# Reading a minibinder interface with ribosomal protein eL30

Our target is the eukaryotic large ribosomal subunit protein eL30.

Target sequence: MVAAKKTKKSLESINSRLQLVMKSGKYVLGYKQSQKMIRQGKAKLVILANNCPALRKSEIEYYAMLSKTGVHHYSGNNIELGTACGKYYRVCTLAIIDPGDSDIIRSMPDQQQGEK

Starting minibinder: MSEMIRKVKEVLRQLRRDVMRVAEGYPEHQRRVDRIMRDAFRKLKRLDESGIEDDEKELRIGLRAMLKLYMLREEVKRLKAQ

Every structure and outcome we discuss reflects how a computer prediction sees the interface, and none comes from a laboratory measurement.

## 1. E56Q and Y70H

We begin with E56Q and Y70H in the binder's third helix, and the modelled interface deteriorates. In the starting design, Glu56 forms a salt bridge with target Arg39, while Tyr70 rests against target Ser58. Neither replacement can be placed reliably. Losing the charge or shrinking the ring could each be responsible, and the starting design remains our incumbent.

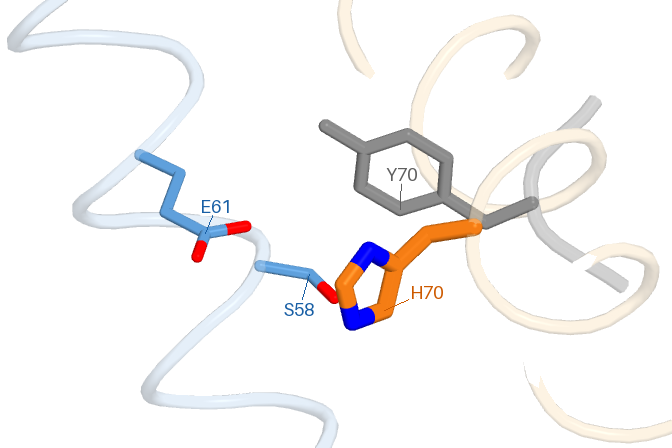
Y70H is shown near target Ser58 and Glu61, with the old side chain gray, the new one orange and target residues blue. In every panel, a dashed line is a polar contact in that particular model; a bond that most other predictions lack is treated as absent in the text.

## 2. Q14V

With Q14V, in the first helix, predicted affinity is essentially unchanged. Gln14 only grazes target Met65, and the shorter, nonpolar valine finds no lasting partner. That glancing contact seems to contribute little here, so we keep the incumbent.

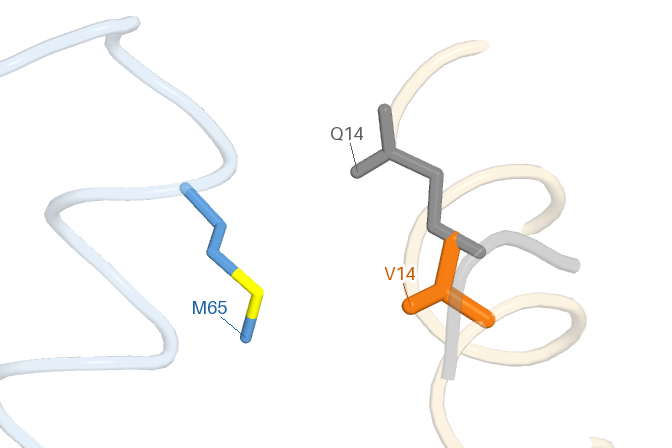
Q14V is shown beside target Met65.

## 3. K7V

Next comes K7V, and predicted affinity is lower. Lys7, in the first helix, merely brushes target Leu66, and the valine variant has no dependable placement. So faint a contact does not explain the loss, although valine's modest tendency to form helices might contribute.

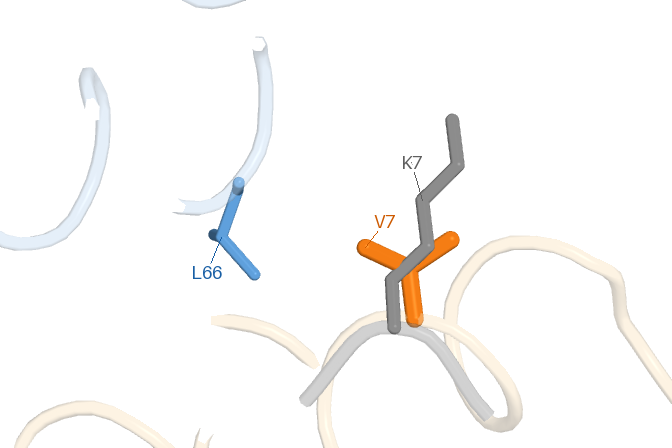
Here we see K7V with target Leu66.

## 4. D18R

D18R reverses a charge on the first helix, and the modelled interface improves. Aspartate has no consistent target contact, whereas the longer arginine just reaches target Met65. That alone is a thin explanation; altered electrostatics or arginine's greater preference for helices may also help. This variant becomes the incumbent.

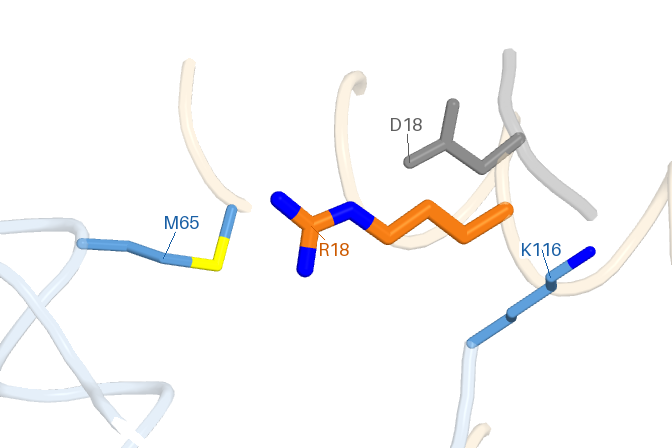
D18R appears with target Met65 and Lys116.

## 5. L67M and R73N

Pairing L67M with R73N leaves predicted affinity about where it was. On the third helix, Leu67 sits against target Leu55, while the flexible methionine only skims Leu55 and Glu59. Arg73 has a salt bridge to Glu115 in a target loop, which asparagine gives up. That bridge looks dispensable, unless the substitutions offset each other. We keep neither.

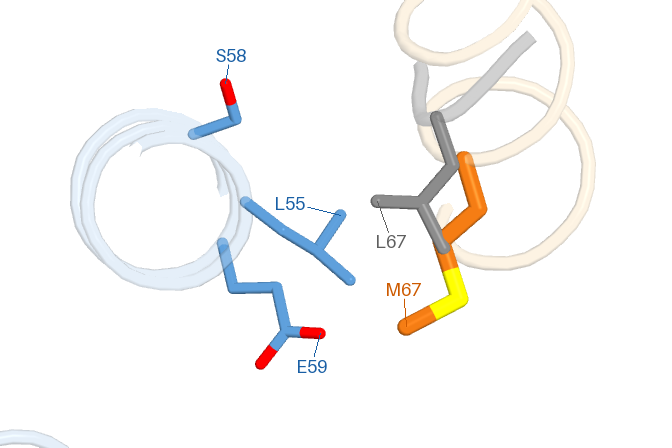
L67M is drawn with target Leu55, Ser58 and Glu59.

## 6. V11F

Now we take V11F, and the modelled interface deteriorates sharply. Val11, on the first helix, nestles among target Tyr62, Met65 and Leu66. With phenylalanine, the prediction cannot settle on an arrangement. Both side chains are hydrophobic, so the likely problem is a ring too bulky for the space.

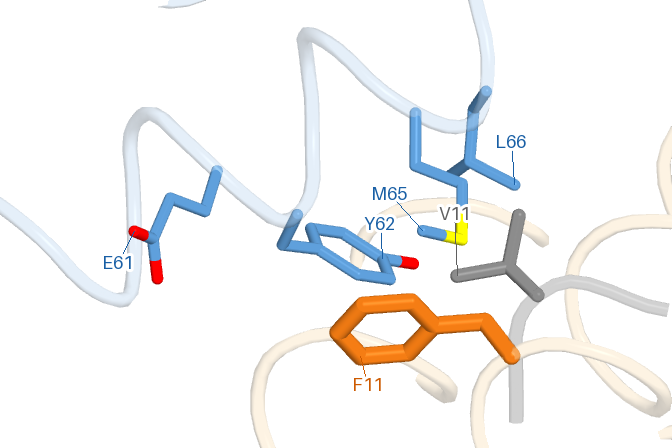
V11F is shown among target Glu61, Tyr62, Met65 and Leu66.

## 7. L63G

Predicted affinity is lower with L63G. Binder Leu63 lies against target Glu59 and Tyr62, and its backbone hydrogen bonds to that tyrosine. Glycine preserves the bond but loses the side-chain packing. We can infer that the leucine matters, whether by covering the target, by steadying the third helix, or both.

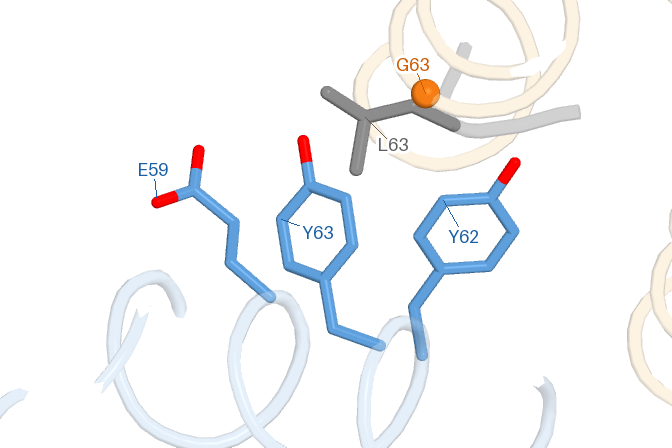
L63G appears alongside target Glu59, Tyr62 and Tyr63.

## 8. Y70L

With Y70L, the modelled interface deteriorates. The incumbent's Tyr70 leans on target Ala54, while leucine makes only marginal contact with target Leu55 and Ser58. Hydrophobic character alone seems insufficient at this position, where the reach and flat face of tyrosine probably count.

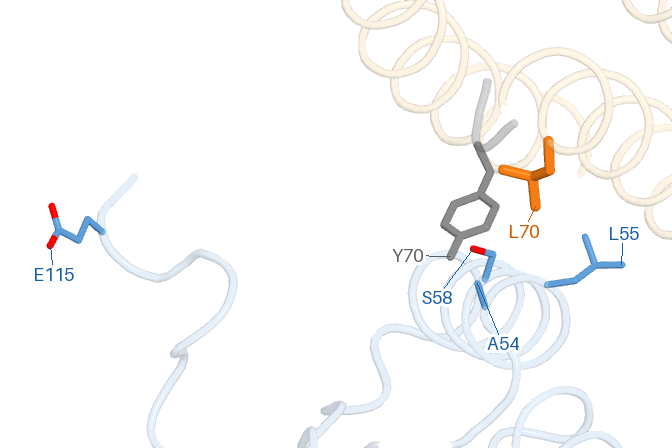
Y70L is shown with target Ala54, Leu55, Ser58 and Glu115.

## 9. M66F

We turn to M66F, and predicted affinity is much higher. On the third helix, methionine contacts target Ser58, Glu59 and Tyr62; phenylalanine spans target Ser58, Glu61, Tyr62 and Met65.

The neighbours respond too. Binder Tyr70 now rests against target Glu61 and hydrogen bonds to it, and binder Met71 meets target Ala54, although binder Leu15 loses target Met65. The rigid ring plausibly seats this whole stretch better against the target helix. This is our new incumbent.

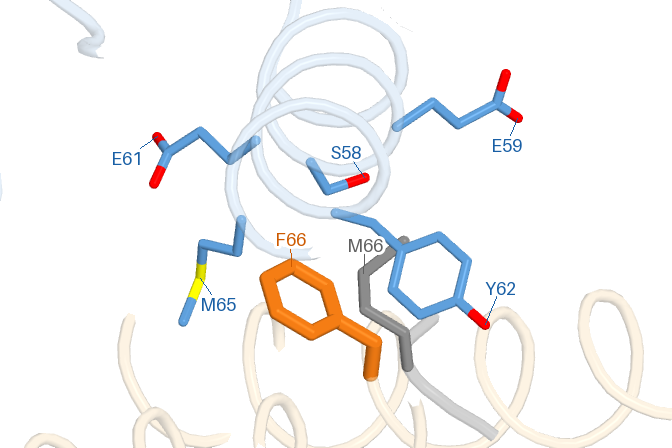
M66F is drawn with target Ser58, Glu59, Glu61, Tyr62 and Met65.

## 10. F66Q

At the same position, F66Q makes predicted affinity much lower. Glutamine still contacts target Ser58 and Tyr62, and hydrogen bonds to the serine's backbone, but it leaves target Glu61 and Met65. Binder Tyr70 and Met71 lose their recent gains, while binder Leu15 returns to target Met65. The new hydrogen bond apparently cannot replace a broad nonpolar surface.

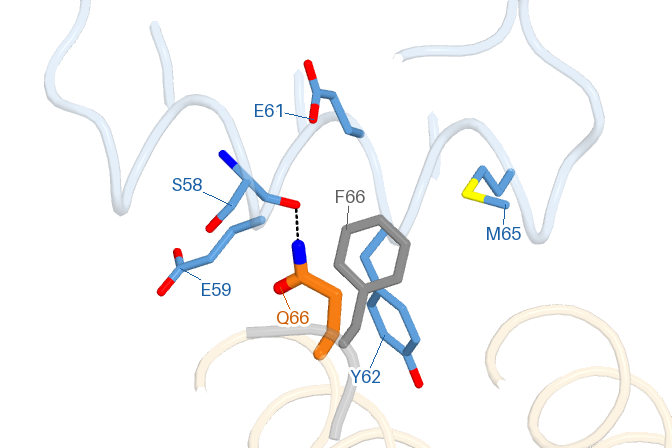
F66Q appears with target Ser58, Glu59, Glu61, Tyr62 and Met65.

## 11. F66N

With F66N, the modelled interface deteriorates. Asparagine hydrogen bonds to target Ser58, but of the ring's packing partners it retains only target Tyr62. Binder Tyr70 again trades target Glu61 for Ala54, and binder Met71 loses that alanine. Both amides seem poor substitutes for the ring, though the contacts do not show why asparagine costs less.

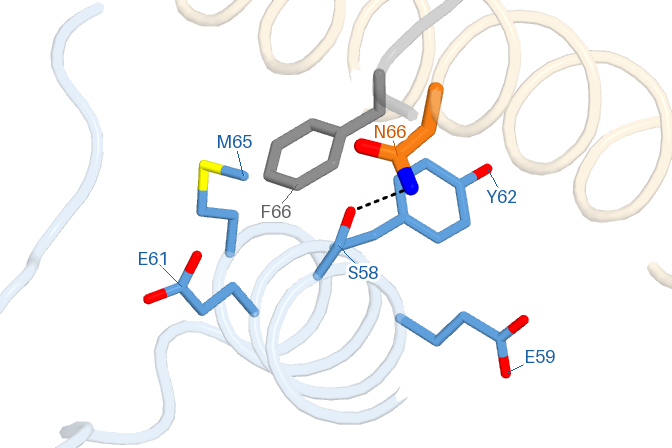
F66N is shown beside target Ser58, Glu59, Glu61, Tyr62 and Met65.

## 12. E58A and L59I

E58A and L59I arrive together, and the modelled interface improves. Binder position 58 grazes target Tyr62 as either glutamate or alanine. Ile59 keeps leucine's backbone hydrogen bond to that tyrosine and adds contact with target Tyr63, while binder Leu67 gains target Ser58. Isoleucine's different branching may fit better, or alanine may favor the helix; we cannot separate them here. Both enter the incumbent.

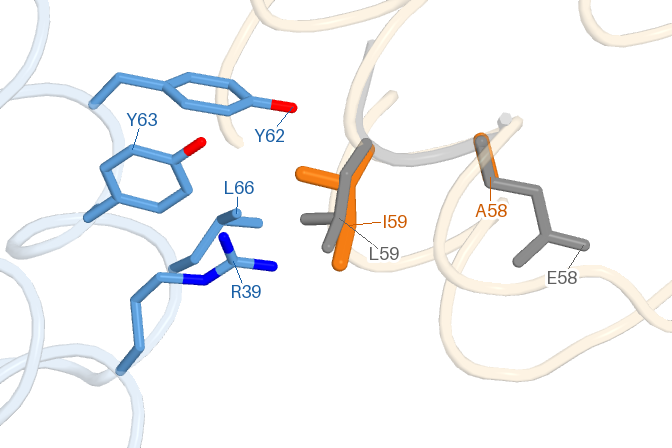
L59I and E58A are drawn with target Arg39, Tyr62, Tyr63 and Leu66.

## 13. G62V and Y70E

For G62V with Y70E, predicted affinity is lower. Valine engages target Tyr62 more fully than glycine does. Glu70, however, keeps only target Ser58, giving up tyrosine's contact with target Lys57 and its hydrogen bond to target Glu61. It also puts a negative charge beside that glutamate, and binder Met71 loses target Ala54. Repulsion and lost packing are plausible causes, though valine could share the blame.

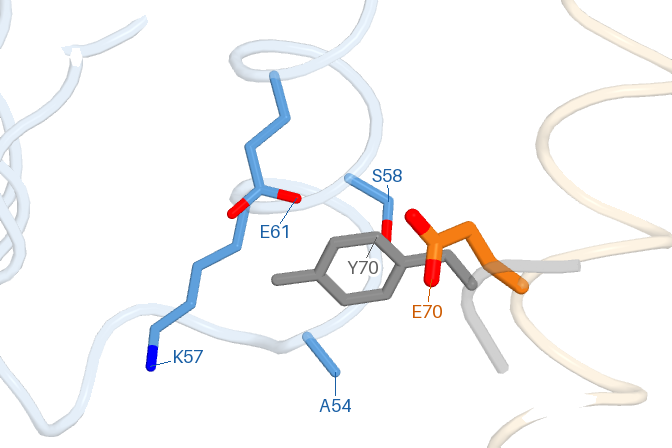
Y70E is shown with target Ala54, Lys57, Ser58 and Glu61.

## 14. I59L and L67S

Combining I59L and L67S has little effect on predicted affinity, and the incumbent stays. Leu59 retains the backbone hydrogen bond but loses target Tyr63. Ser67 exchanges leucine's packing against target Leu55, Ser58 and Glu59 for a hydrogen bond to Ser58. Either that bond compensates, or the lost contacts matter little, which cautions us against crediting Ile59 alone for the earlier gain.

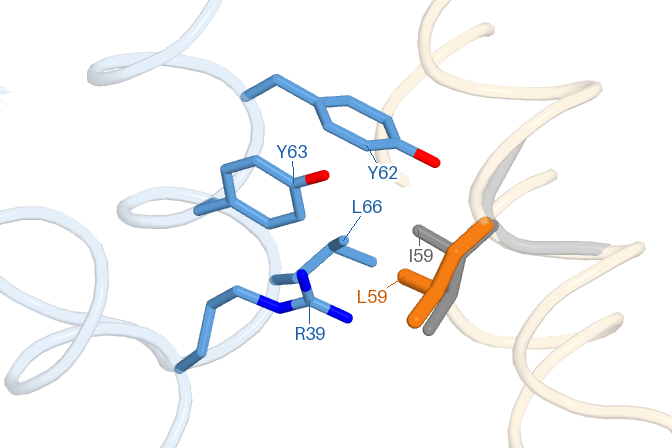
I59L appears near target Arg39, Tyr62, Tyr63 and Leu66.

## 15. V11F and L67H

When V11F accompanies L67H, the modelled interface deteriorates badly. Phe11 contacts target Tyr62 and Met65 but loses valine's hold on target Leu66. His67 hydrogen bonds to target Glu59 while leaving target Leu55 and Ser58. Elsewhere, binder Gln14 and Phe66 lose target Met65, and binder Tyr70 loses its hydrogen bond. Since V11F also does poorly alone, we suspect that its ring displaces the neighbours, without ruling out a cost from histidine.

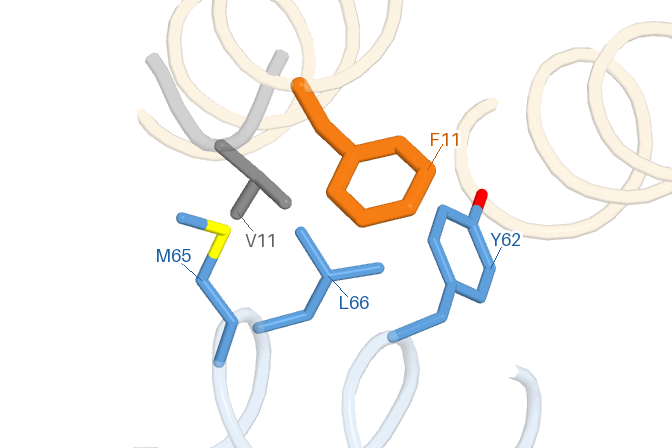
V11F is drawn with target Tyr62, Met65 and Leu66.

## 16. V11I

With V11I, predicted affinity holds steady. Isoleucine meets the same target residues as valine: Tyr62, Met65 and Leu66. The site seems to accept one extra carbon on a similarly branched side chain far more readily than a ring. With nothing gained, the incumbent keeps Val11.

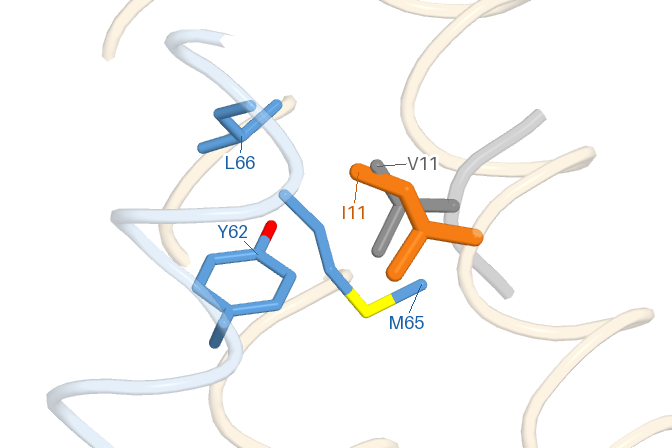
V11I is shown among target Tyr62, Met65 and Leu66.

## 17. F66Y

F66Y adds a hydroxyl to the ring, and predicted affinity is lower. Tyrosine retains target Ser58, Tyr62 and Met65 but loses target Glu61. Binder Tyr70 also parts from Glu61, and binder Met71 from target Ala54. Those neighbouring contacts are likewise missing with methionine, glutamine and asparagine, suggesting that they depend on the fit of an unsubstituted ring.

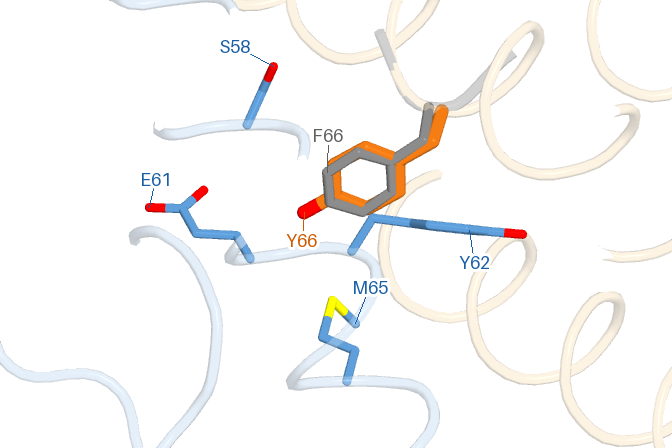
F66Y appears with target Ser58, Glu61, Tyr62 and Met65.

## 18. R17K

R17K leaves the modelled interface about as good as before. Neither residue makes a persistent target contact from this spot on the first helix, and both are positively charged, so there is probably little for the target to sense. We keep Arg17.

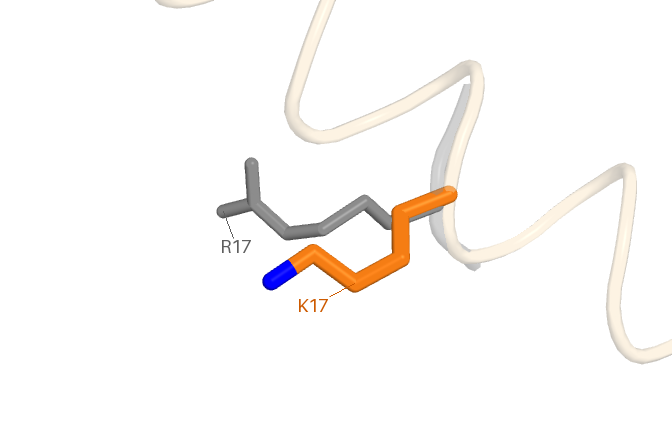
R17K is shown with no target residue close enough to draw.

## 19. V22W

For V22W, predicted affinity is much the same. Binder Val22 brushes target Lys116, and tryptophan brushes target Glu115 instead. Both partners lie in the target's terminal loop, which presumably offers the large ring no firm pocket. The incumbent stands.

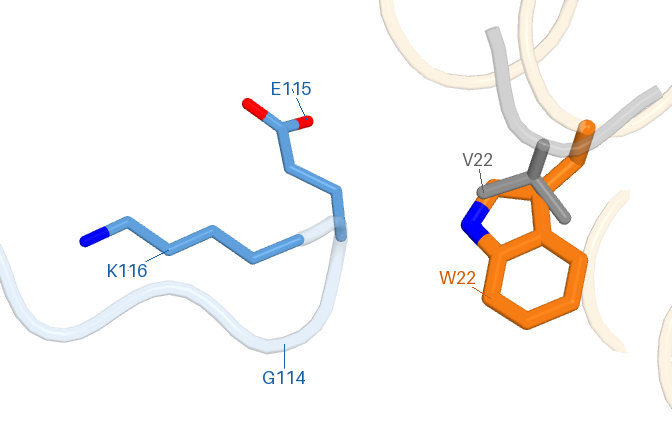
V22W is drawn beside target Gly114, Glu115 and Lys116.

## What this target wants from a binder

Our best design overall carries D18R, E58A, L59I and M66F. Its interface is confidently modelled, and its predicted affinity is much higher than that of the start.

Final sequence: MSEMIRKVKEVLRQLRRRVMRVAEGYPEHQRRVDRIMRDAFRKLKRLDESGIEDDEKAIRIGLRAFLKLYMLREEVKRLKAQ

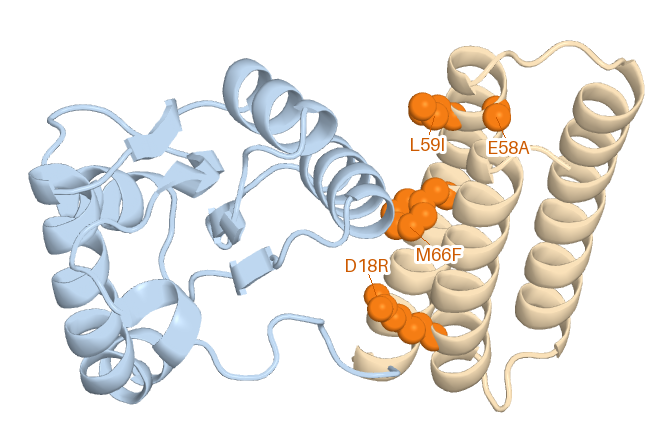
The whole final complex shows the target in pale blue and the binder in pale orange, with side chains that differ from the start as orange spheres.

The predictions favor close, largely nonpolar packing along the target helix from Ala54 to Leu66, centered on Tyr62. On the binder's third helix, they prefer phenylalanine at 66 over every alternative tried, leucine's bulk at 63, and tyrosine at 70, where it can hydrogen bond to target Glu61. On the first helix, position 11 suits a compact, branched residue, either valine or isoleucine.

Around that core, the favored binder keeps Lys7, Arg18, the Ala58 and Ile59 pair, and Glu56 opposite target Arg39, although that salt bridge is never tested alone. Binder Gln14, Leu67 and Met71 extend the contact surface, and positions 14, 17, 22 and 67 tolerate at least some change.

The predictions argue against a bulky ring at binder position 11, glycine at 63, a polar group at 66 and a smaller side chain at 70, probably including any acid that would face target Glu61.